Q: The target is a UspA domain-containing protein from Nitrososphaerota.

Target sequence: MFSNILIAVDGSESASKAFHRSVYLAEKCNSKLDLVHVVQCEVGGDSANTFDVIEELKDKAMKMLEEYRAEAAKNNVPIQIVIMQGDPAKVIIELAKAKSYDLIIMGTRGRSSFKELLIGSVSQKVMHHASCPVMVVR

Starting binder sequence: MKKEIMFTTLDAPDKNGEKAIIFIDFYQDGNLIEAEAWHKGKDFIKDYSYSVDWLLLKVLFKIFKEIQQ

Backbone model:
Amino acid sequence: MFSNILIAVDGSESASKAFHRSVYLAEKCNSKLDLVHVVQCEVGGDSANTFDVIEELKDKAMKMLEEYRAEAAKNNVPIQIVIMQGDPAKVIIELAKAKSYDLIIMGTRGRSSFKELLIGSVSQKVMHHASCPVMVVR
Amino acid sequence: MKKEIMFTTLDAPDKNGEKAIIFIDFYQDGNLIEAEAWHKGKDFIKDYSYSVDWLLLKVLFKIFKEIQQ
């Protein structure tokens, strides 16, 4: 059980909490842990269409994900980093179909959410449409 | 006095492939942590540990055992 885990992060505090839970599970279950971040290019419909902006967002994402991977490595949990572009929920759902994940782990809300105890739209869509178990951590 | 320290939602298929949505509440009273798992408005798993991460792992295994049978 829990042989292939997908952990999705967006830099929020709830995503960081979810990440720490995923590392503990992967360590105890000897899981493969894939760490994904989805870069949104057309938020609000105003695409600048500059490669420099998109590449800068991907570079920042990679630095964040490398910090997570380094932390997991201290606990002997190897991480595969995946950076994707597009709509976060759709990308995560499709990635789970393409790979045989046993579990998807996410935070309750993203960076744009207010501090209320609500499950964000990305997490709700993934829970509703994913083909494997989804755990949402607050 | 118990203090809620974590909340987790699990959405997983049961043995028939139907969605089972399970809420897991974690409370701390002193050094002891209690987890309560709720399915269909009923408390069906309760467990304890001094470690929230170990407790989560234990409860997840019990949940999957219950919904896969």

A: Every structure and binding effect here is predicted by computer rather than measured.

Q: Can I order the binder with T8G and D53H without worrying about losing binding?

A: No, predicted binding drops sharply. In the starting design, our reference, binder Thr8 sits on the first strand against target Met135. Binder Asp53, on the helix, lies against target Tyr24 and forms a salt bridge with Arg21. The candidate has no reliable pose. Glycine may loosen the strand and histidine gives up the negative charge, so either could be responsible.

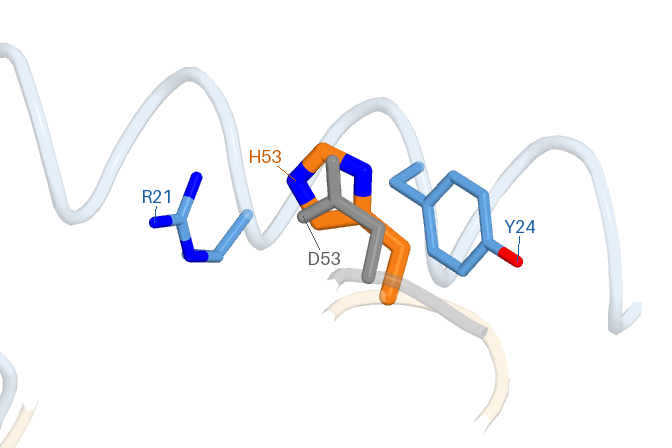
D53H near target Arg21 and Tyr24, with the old side chain gray, the new one orange and target residues blue. These views use one predicted model apiece and draw its polar contacts as dashes; the description keeps to bonds found in a majority of the models.

Q: Does D53S with L57W strengthen binding?

A: No, predicted binding gets much weaker, and the binder's placement becomes uncertain. Serine lacks the charge that pairs with target Arg21. Binder Leu57 rests against Leu25 and Lys28 on a target helix, where tryptophan may be too bulky.

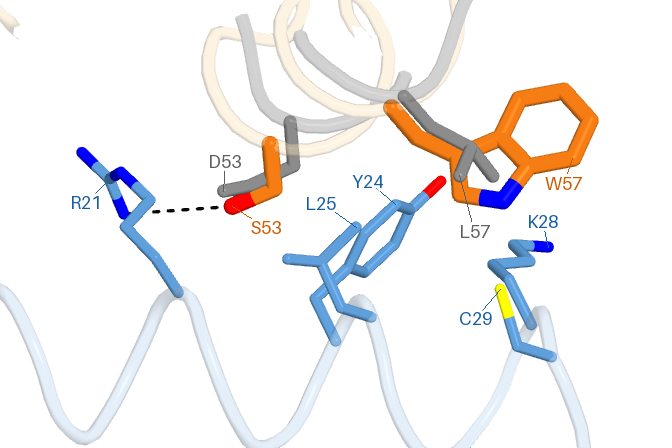
L57W and D53S with target Arg21, Tyr24, Leu25, Lys28 and Cys29.

Q: Claim: the D11T candidate and the reference bind about equally. True or false?

A: False; the candidate is predicted to bind far better and becomes the reference. Like the aspartate, binder Thr11 touches target Met127 and hydrogen-bonds, backbone to backbone, with Val134. Nearby, binder Thr8 shifts from target Met135 to Val137. These contacts hardly explain so large a gain. Plausibly threonine, which branches at its beta carbon, favors the strand shape, and an uncharged side chain sits more comfortably beside methionine.

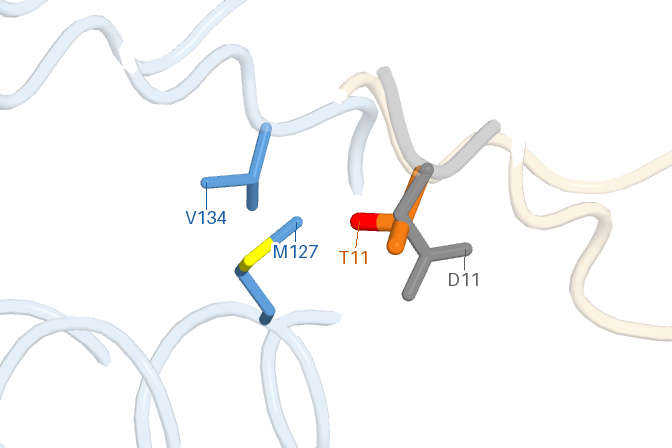
D11T beside target Met127 and Val134.

Q: Can I order F7W without risking binding?

A: No, binding likely drops. Both binder Phe7 and the tryptophan lie against target Arg138 and hydrogen-bond to it through the backbone. The unchanged contacts leave the loss unexplained, though the larger ring may fit less well.

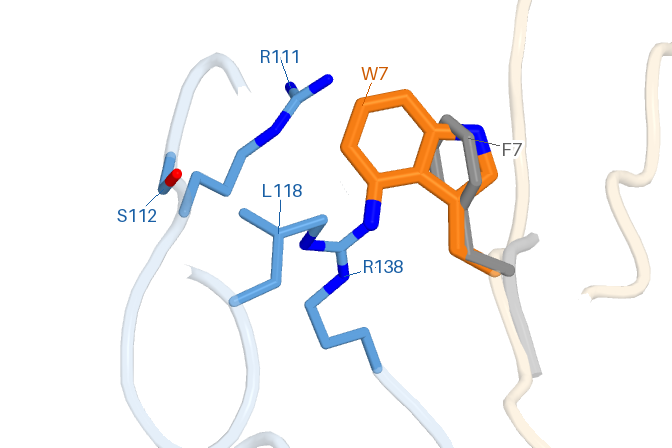
F7W among target Arg111, Ser112, Leu118 and Arg138.

Q: Do V52D and D53N together strengthen binding?

A: No, modelled binding gets weaker. Binder Val52 only grazes target Arg21, and aspartate there makes no lasting contact. Binder Asn53 trades the salt bridge and packing for a backbone hydrogen bond with target Tyr24. The first strand gains contacts, including a salt bridge from binder Glu4 to target Arg138, but binder Leu56 and Leu57 lose target Met135 and Leu25, respectively. That suggests a less well seated helix.

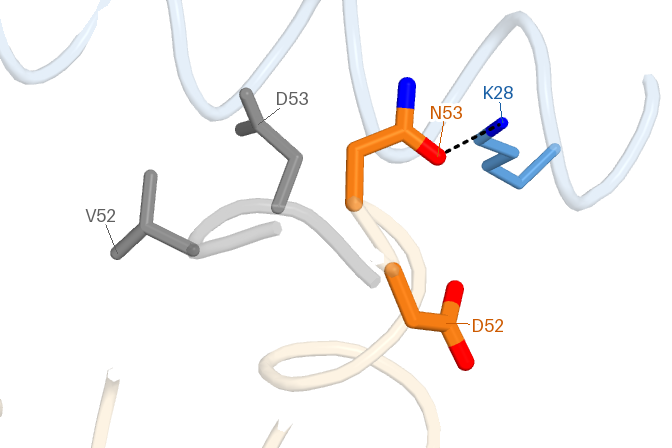
D53N and V52D with target Lys28, the old binder overlaid on the new pose.

Q: Claim: L60W leaves binding about where it is. True or false?

A: False; the candidate is predicted to bind far worse. Binder Leu60 reaches from the helix into a hydrophobic patch formed by target Phe2, Leu25 and Met135. With tryptophan, no dependable bound arrangement emerges. Since both side chains are hydrophobic, size or shape is the likely problem.

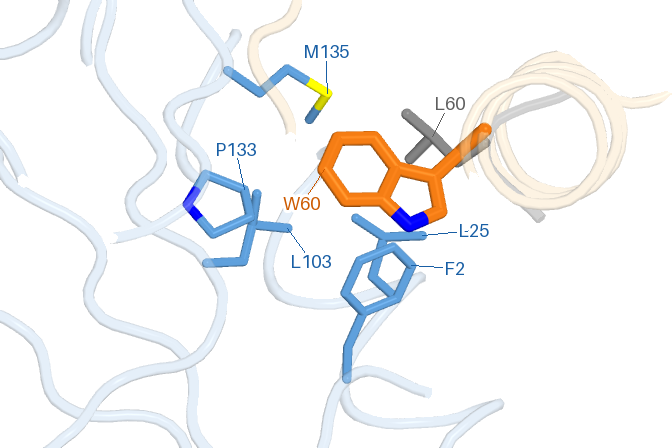
L60W overlaid on the earlier pose, with target Phe2, Leu25, Leu103, Pro133 and Met135.

Q: Can I order F23V with D25Q and expect to keep binding?

A: Yes, predicted binding holds steady, and the reference stays. Both sit on the binder's second strand. Valine gives up the contact of binder Phe23 with target Leu117, and position 25 has no stable target contact either way. Binder Asp53 also loses its packing against target Arg21. The lost contacts appear dispensable here.

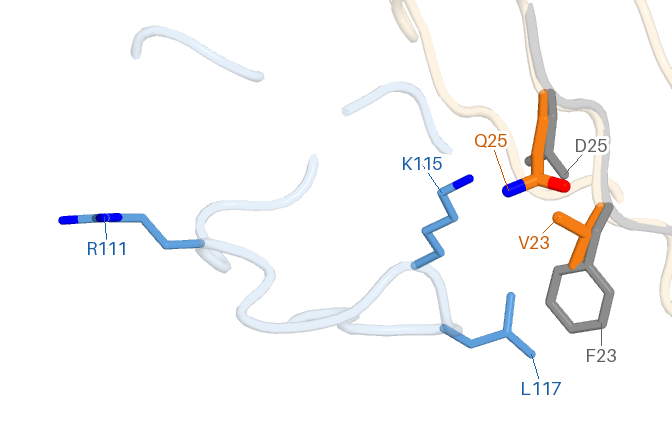
F23V and D25Q near target Arg111, Lys115 and Leu117.

Q: Does L10V with L56D tighten binding?

A: No, computed binding is much weaker, with no trustworthy pose. In the reference, binder Leu10 and Leu56 meet target Met135 from the strand and helix, and the latter also touches target Arg21. Valine has less reach, and aspartate would put a charge against methionine. Either could spoil the packing.

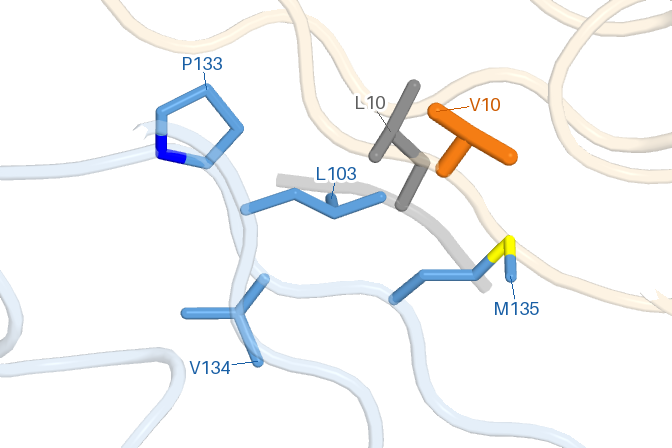
L10V superimposed on the earlier pose, with target Leu103, Pro133, Val134 and Met135.

Q: Claim: a candidate with T8W and K19L binds about as well as the reference. True or false?

A: False; it is expected to bind far worse. Binder Trp8 touches target Arg21 and Met135 as well as Val137, but binder Leu56 loses those first two partners and Leu57 loses target Leu25. The ring may be crowding out the helix. Meanwhile, binder Lys19, on the second strand, hydrogen-bonds to the backbone of target Met127, His128 and Ala130, at the end of a helix. Leucine cannot do that and only brushes target Met127.

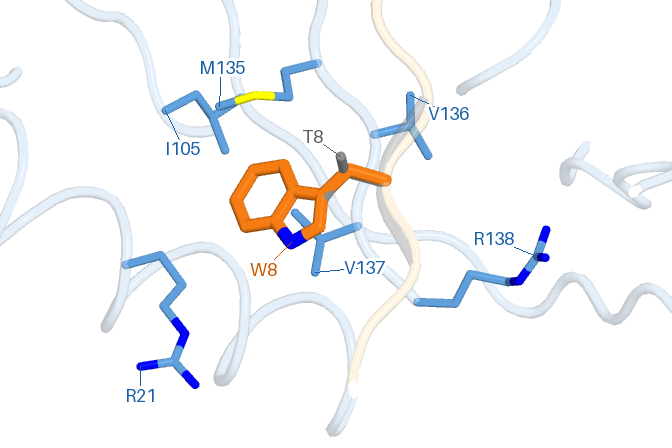
T8W with target Arg21, Ile105 and Met135 through Arg138.

Q: Can I order W54R with L56Y without losing binding?

A: No, binding is predicted to drop. Binder position 54 scarcely reaches target Tyr24 in either form, while binder Tyr56 keeps the leucine's partners, target Arg21 and Met135. Its neighbors shift, however: binder Asp53 loses its packing against target Arg21, and binder Leu57 swaps target Leu25 for Tyr24. The larger tyrosine may be nudging the helix, though its effect is not isolated.

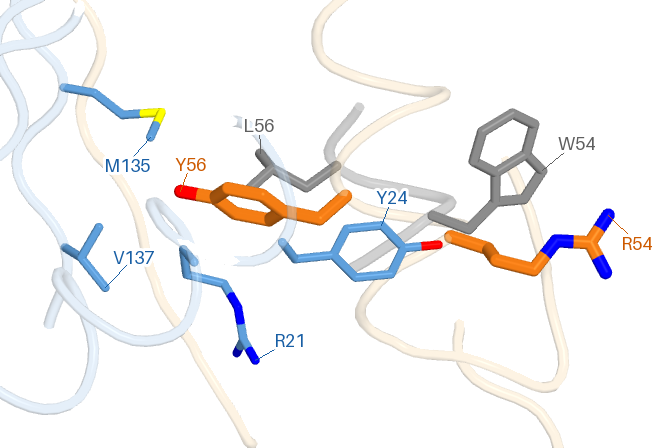
L56Y and W54R with target Arg21, Tyr24, Met135 and Val137.

Q: Does T11V strengthen binding?

A: No, predicted binding stays about the same, so binder Thr11 remains. Valine keeps the contact with target Met127 and the backbone bond with Val134. Threonine's hydroxyl thus seems unnecessary, which fits a preference for an uncharged, beta-branched residue.

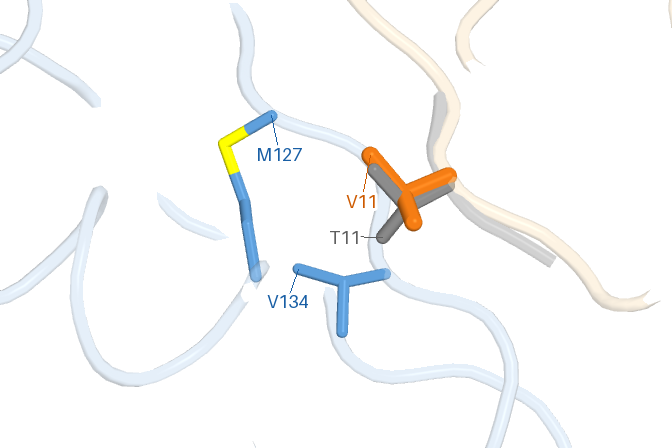
T11V beside target Met127 and Val134.

Q: Claim: P13I with L60Y makes little difference to binding. True or false?

A: False; modelled binding is far worse, and the binder cannot be placed with confidence. Binder Pro13 normally rests on target Pro133, and isoleucine removes its rigid ring. Tyrosine brings bulk and a hydroxyl to the patch of target Phe2, Leu25 and Met135. That echoes L60W, although P13I may contribute.

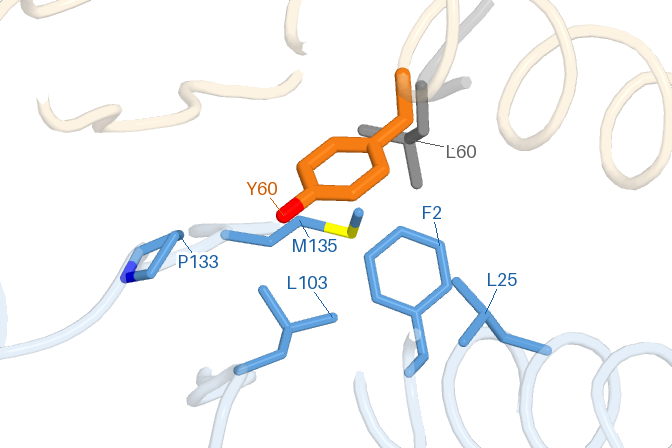
L60Y among target Phe2, Leu25, Leu103, Pro133 and Met135.

Q: Can I order D53E with L57E without sacrificing binding?

A: No, expected binding falls steeply, leaving no convincing pose. Binder Glu53 keeps the charge, but its extra length may suit target Arg21 less well. Binder Glu57 could in principle pair with target Lys28, yet it replaces a hydrophobic partner for target Leu25. Matching charges does not seem to be enough.

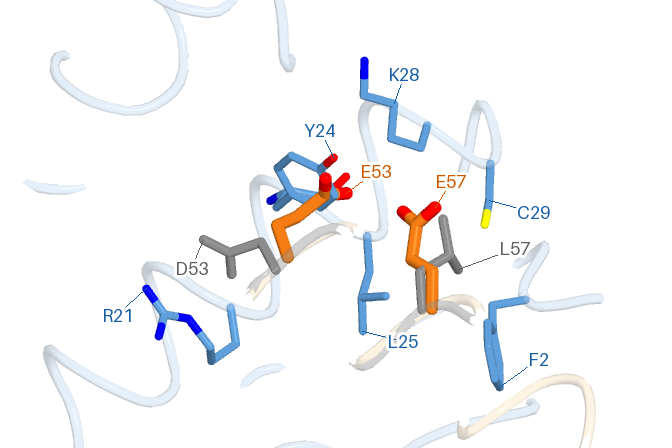
D53E and L57E laid onto the earlier pose, with target Phe2, Arg21, Tyr24, Leu25, Lys28 and Cys29.

Q: Does F7K with W54E strengthen binding?

A: Yes, it strengthens predicted binding, and both substitutions enter the reference. Binder Lys7 keeps the backbone bond and packing with target Arg138, despite bringing like charges together. Binder Glu54, like the tryptophan, only skims target Tyr24. Elsewhere, binder Met6 gains target Val137 and binder Leu57 gains target Tyr24. That added packing may account for the improvement, but neither substitution can be credited alone.

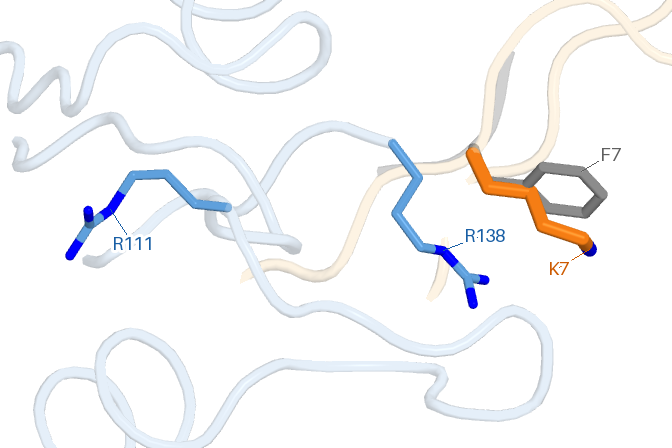
F7K near target Arg111 and Arg138.

Q: Claim: the candidate with T9L and F64V binds about as well as this reference. True or false?

A: False; it is computed to bind worse. Binder Leu9 retains the threonine's contacts with target Ile119 and Met127 and its backbone bond with Val136. On the helix, binder Phe64 spans target Met1, Phe2 and Pro133, whereas valine misses the proline. The shorter reach could matter, as could losing beta branching on the strand.

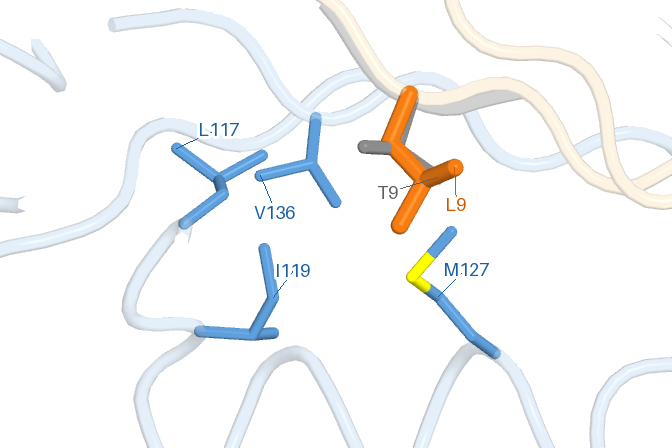
T9L with target Leu117, Ile119, Met127 and Val136.

Q: Can I order T8V with F61I without worrying about binding?

A: Yes, binding is predicted to improve, and this candidate becomes the reference. Binder Val8 lies against target Met135, where threonine meets Val137. On the helix, binder Ile61 keeps target Met1 but gives up the phenylalanine's contacts with Phe2 and Cys29. Swapping threonine's hydroxyl for a methyl may suit the hydrophobic target strand, although the contacts do not settle which substitution helps.

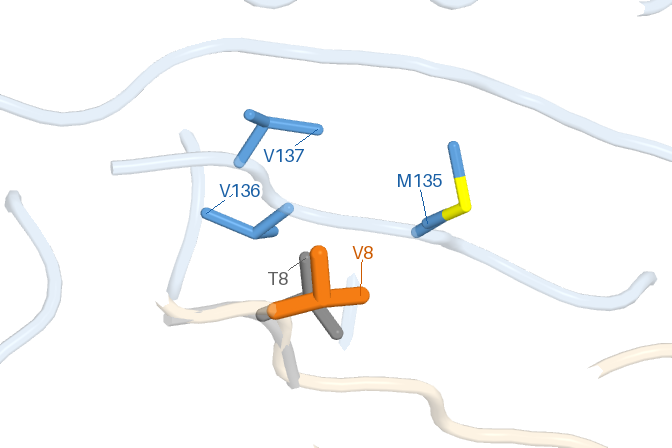
T8V alongside target Met135, Val136 and Val137.

Q: Does K7E with T11V make binding stronger?

A: No, modelled binding is about the same, and neither is kept. Binder Glu7 adds a salt bridge to the existing contacts with target Arg138, and binder Val11 preserves those with target Met127 and Val134. Binder Ile5 and Met6 also pick up target Lys17, with no evident benefit.

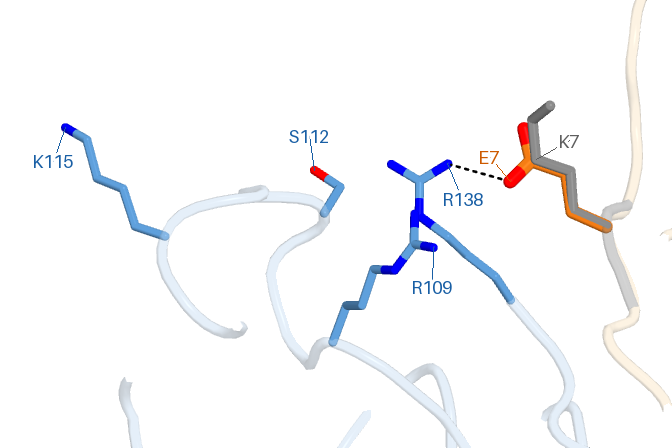
K7E with target Arg109, Ser112, Lys115 and Arg138.

Q: Claim: K7E alone and the reference bind about equally. True or false?

A: True, about equally in the prediction, so binder Lys7 stays. Glutamate again forms the salt bridge with target Arg138. Since reversing the charge changes so little, the backbone bond and packing that both residues share probably matter more.

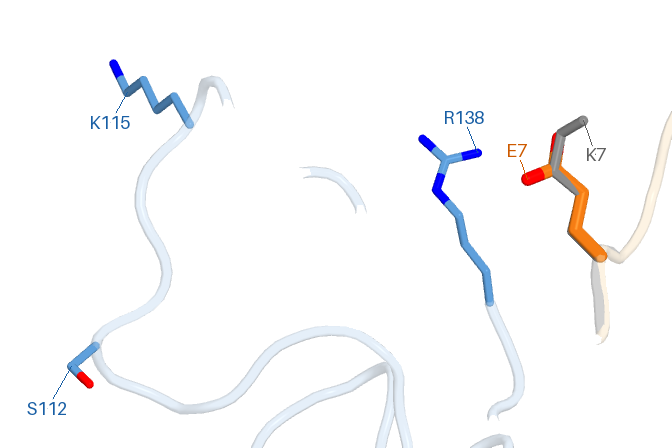
K7E near target Ser112, Lys115 and Arg138.

Q: Can I order L10F with D53L and keep binding?

A: No, predicted binding drops a great deal. Binder Phe10 keeps target Met135 and adds Pro133. Binder Leu53 still lies against target Arg21 and Tyr24, but cannot form the salt bridge. That loss is a plausible cause, though the larger ring at position 10 could also carry a cost.

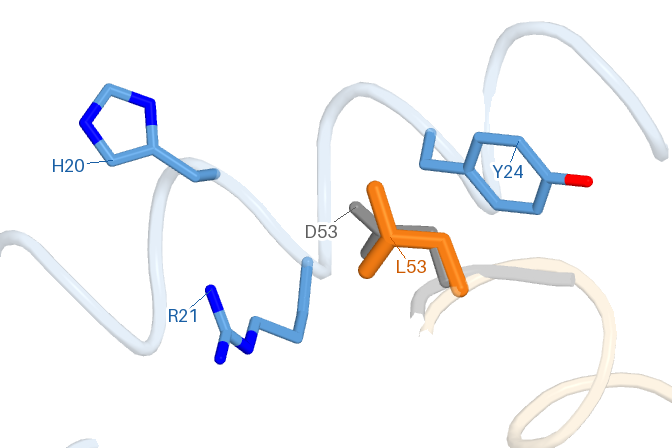
D53L beside target His20, Arg21 and Tyr24.

Q: Which design comes out best overall?

A: The one carrying D11T, F7K, W54E, T8V and F61I. It is predicted to bind far better than the start, with a confidently modelled interface.

Its sequence: MKKEIMKVTLTAPDKNGEKAIIFIDFYQDGNLIEAEAWHKGKDFIKDYSYSVDELLLKVLIKIFKEIQQ

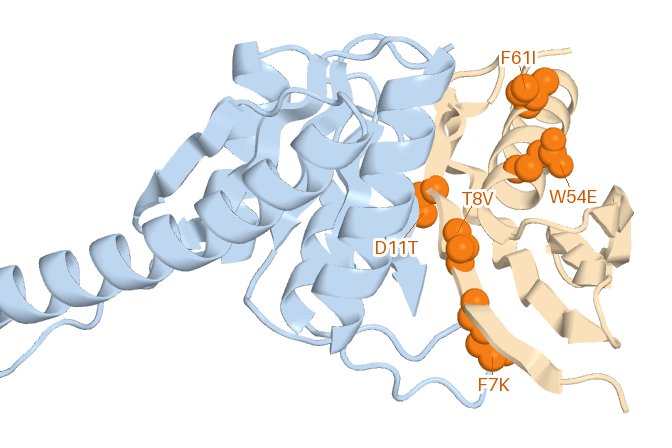
The whole final complex, with the target pale blue, the binder pale orange and side chains that differ from the start as orange spheres.

Q: What does this target want from a binder?

A: The predictions favor a strand whose positions 7, 9 and 11 pair with the backbone of target Arg138, Val136 and Val134. The clearest preference is for threonine or valine over aspartate at binder position 11. Position 7 accepts lysine or glutamate, while tryptophan fares worse than phenylalanine. The best binder also has a compact Val8, Leu10 against target Met135, Pro13 against target Pro133, and Lys19 donating hydrogen bonds to the target backbone.

On the binder's helix, they favor leucines at 56, 57 and 60 over the patch around target Leu25 and Met135, with hydrophobic Ile61 and Phe64 near target Met1. Binder Asp53 supplies a short acidic partner for target Arg21; every candidate replacing it fares worse, though always alongside another substitution.

The predictions argue against large aromatics at binder position 60. Less certainly, because those substitutions come in pairs, they also discourage glycine or tryptophan at 8, acidic residues at 56 or 57, and the loss of Lys19.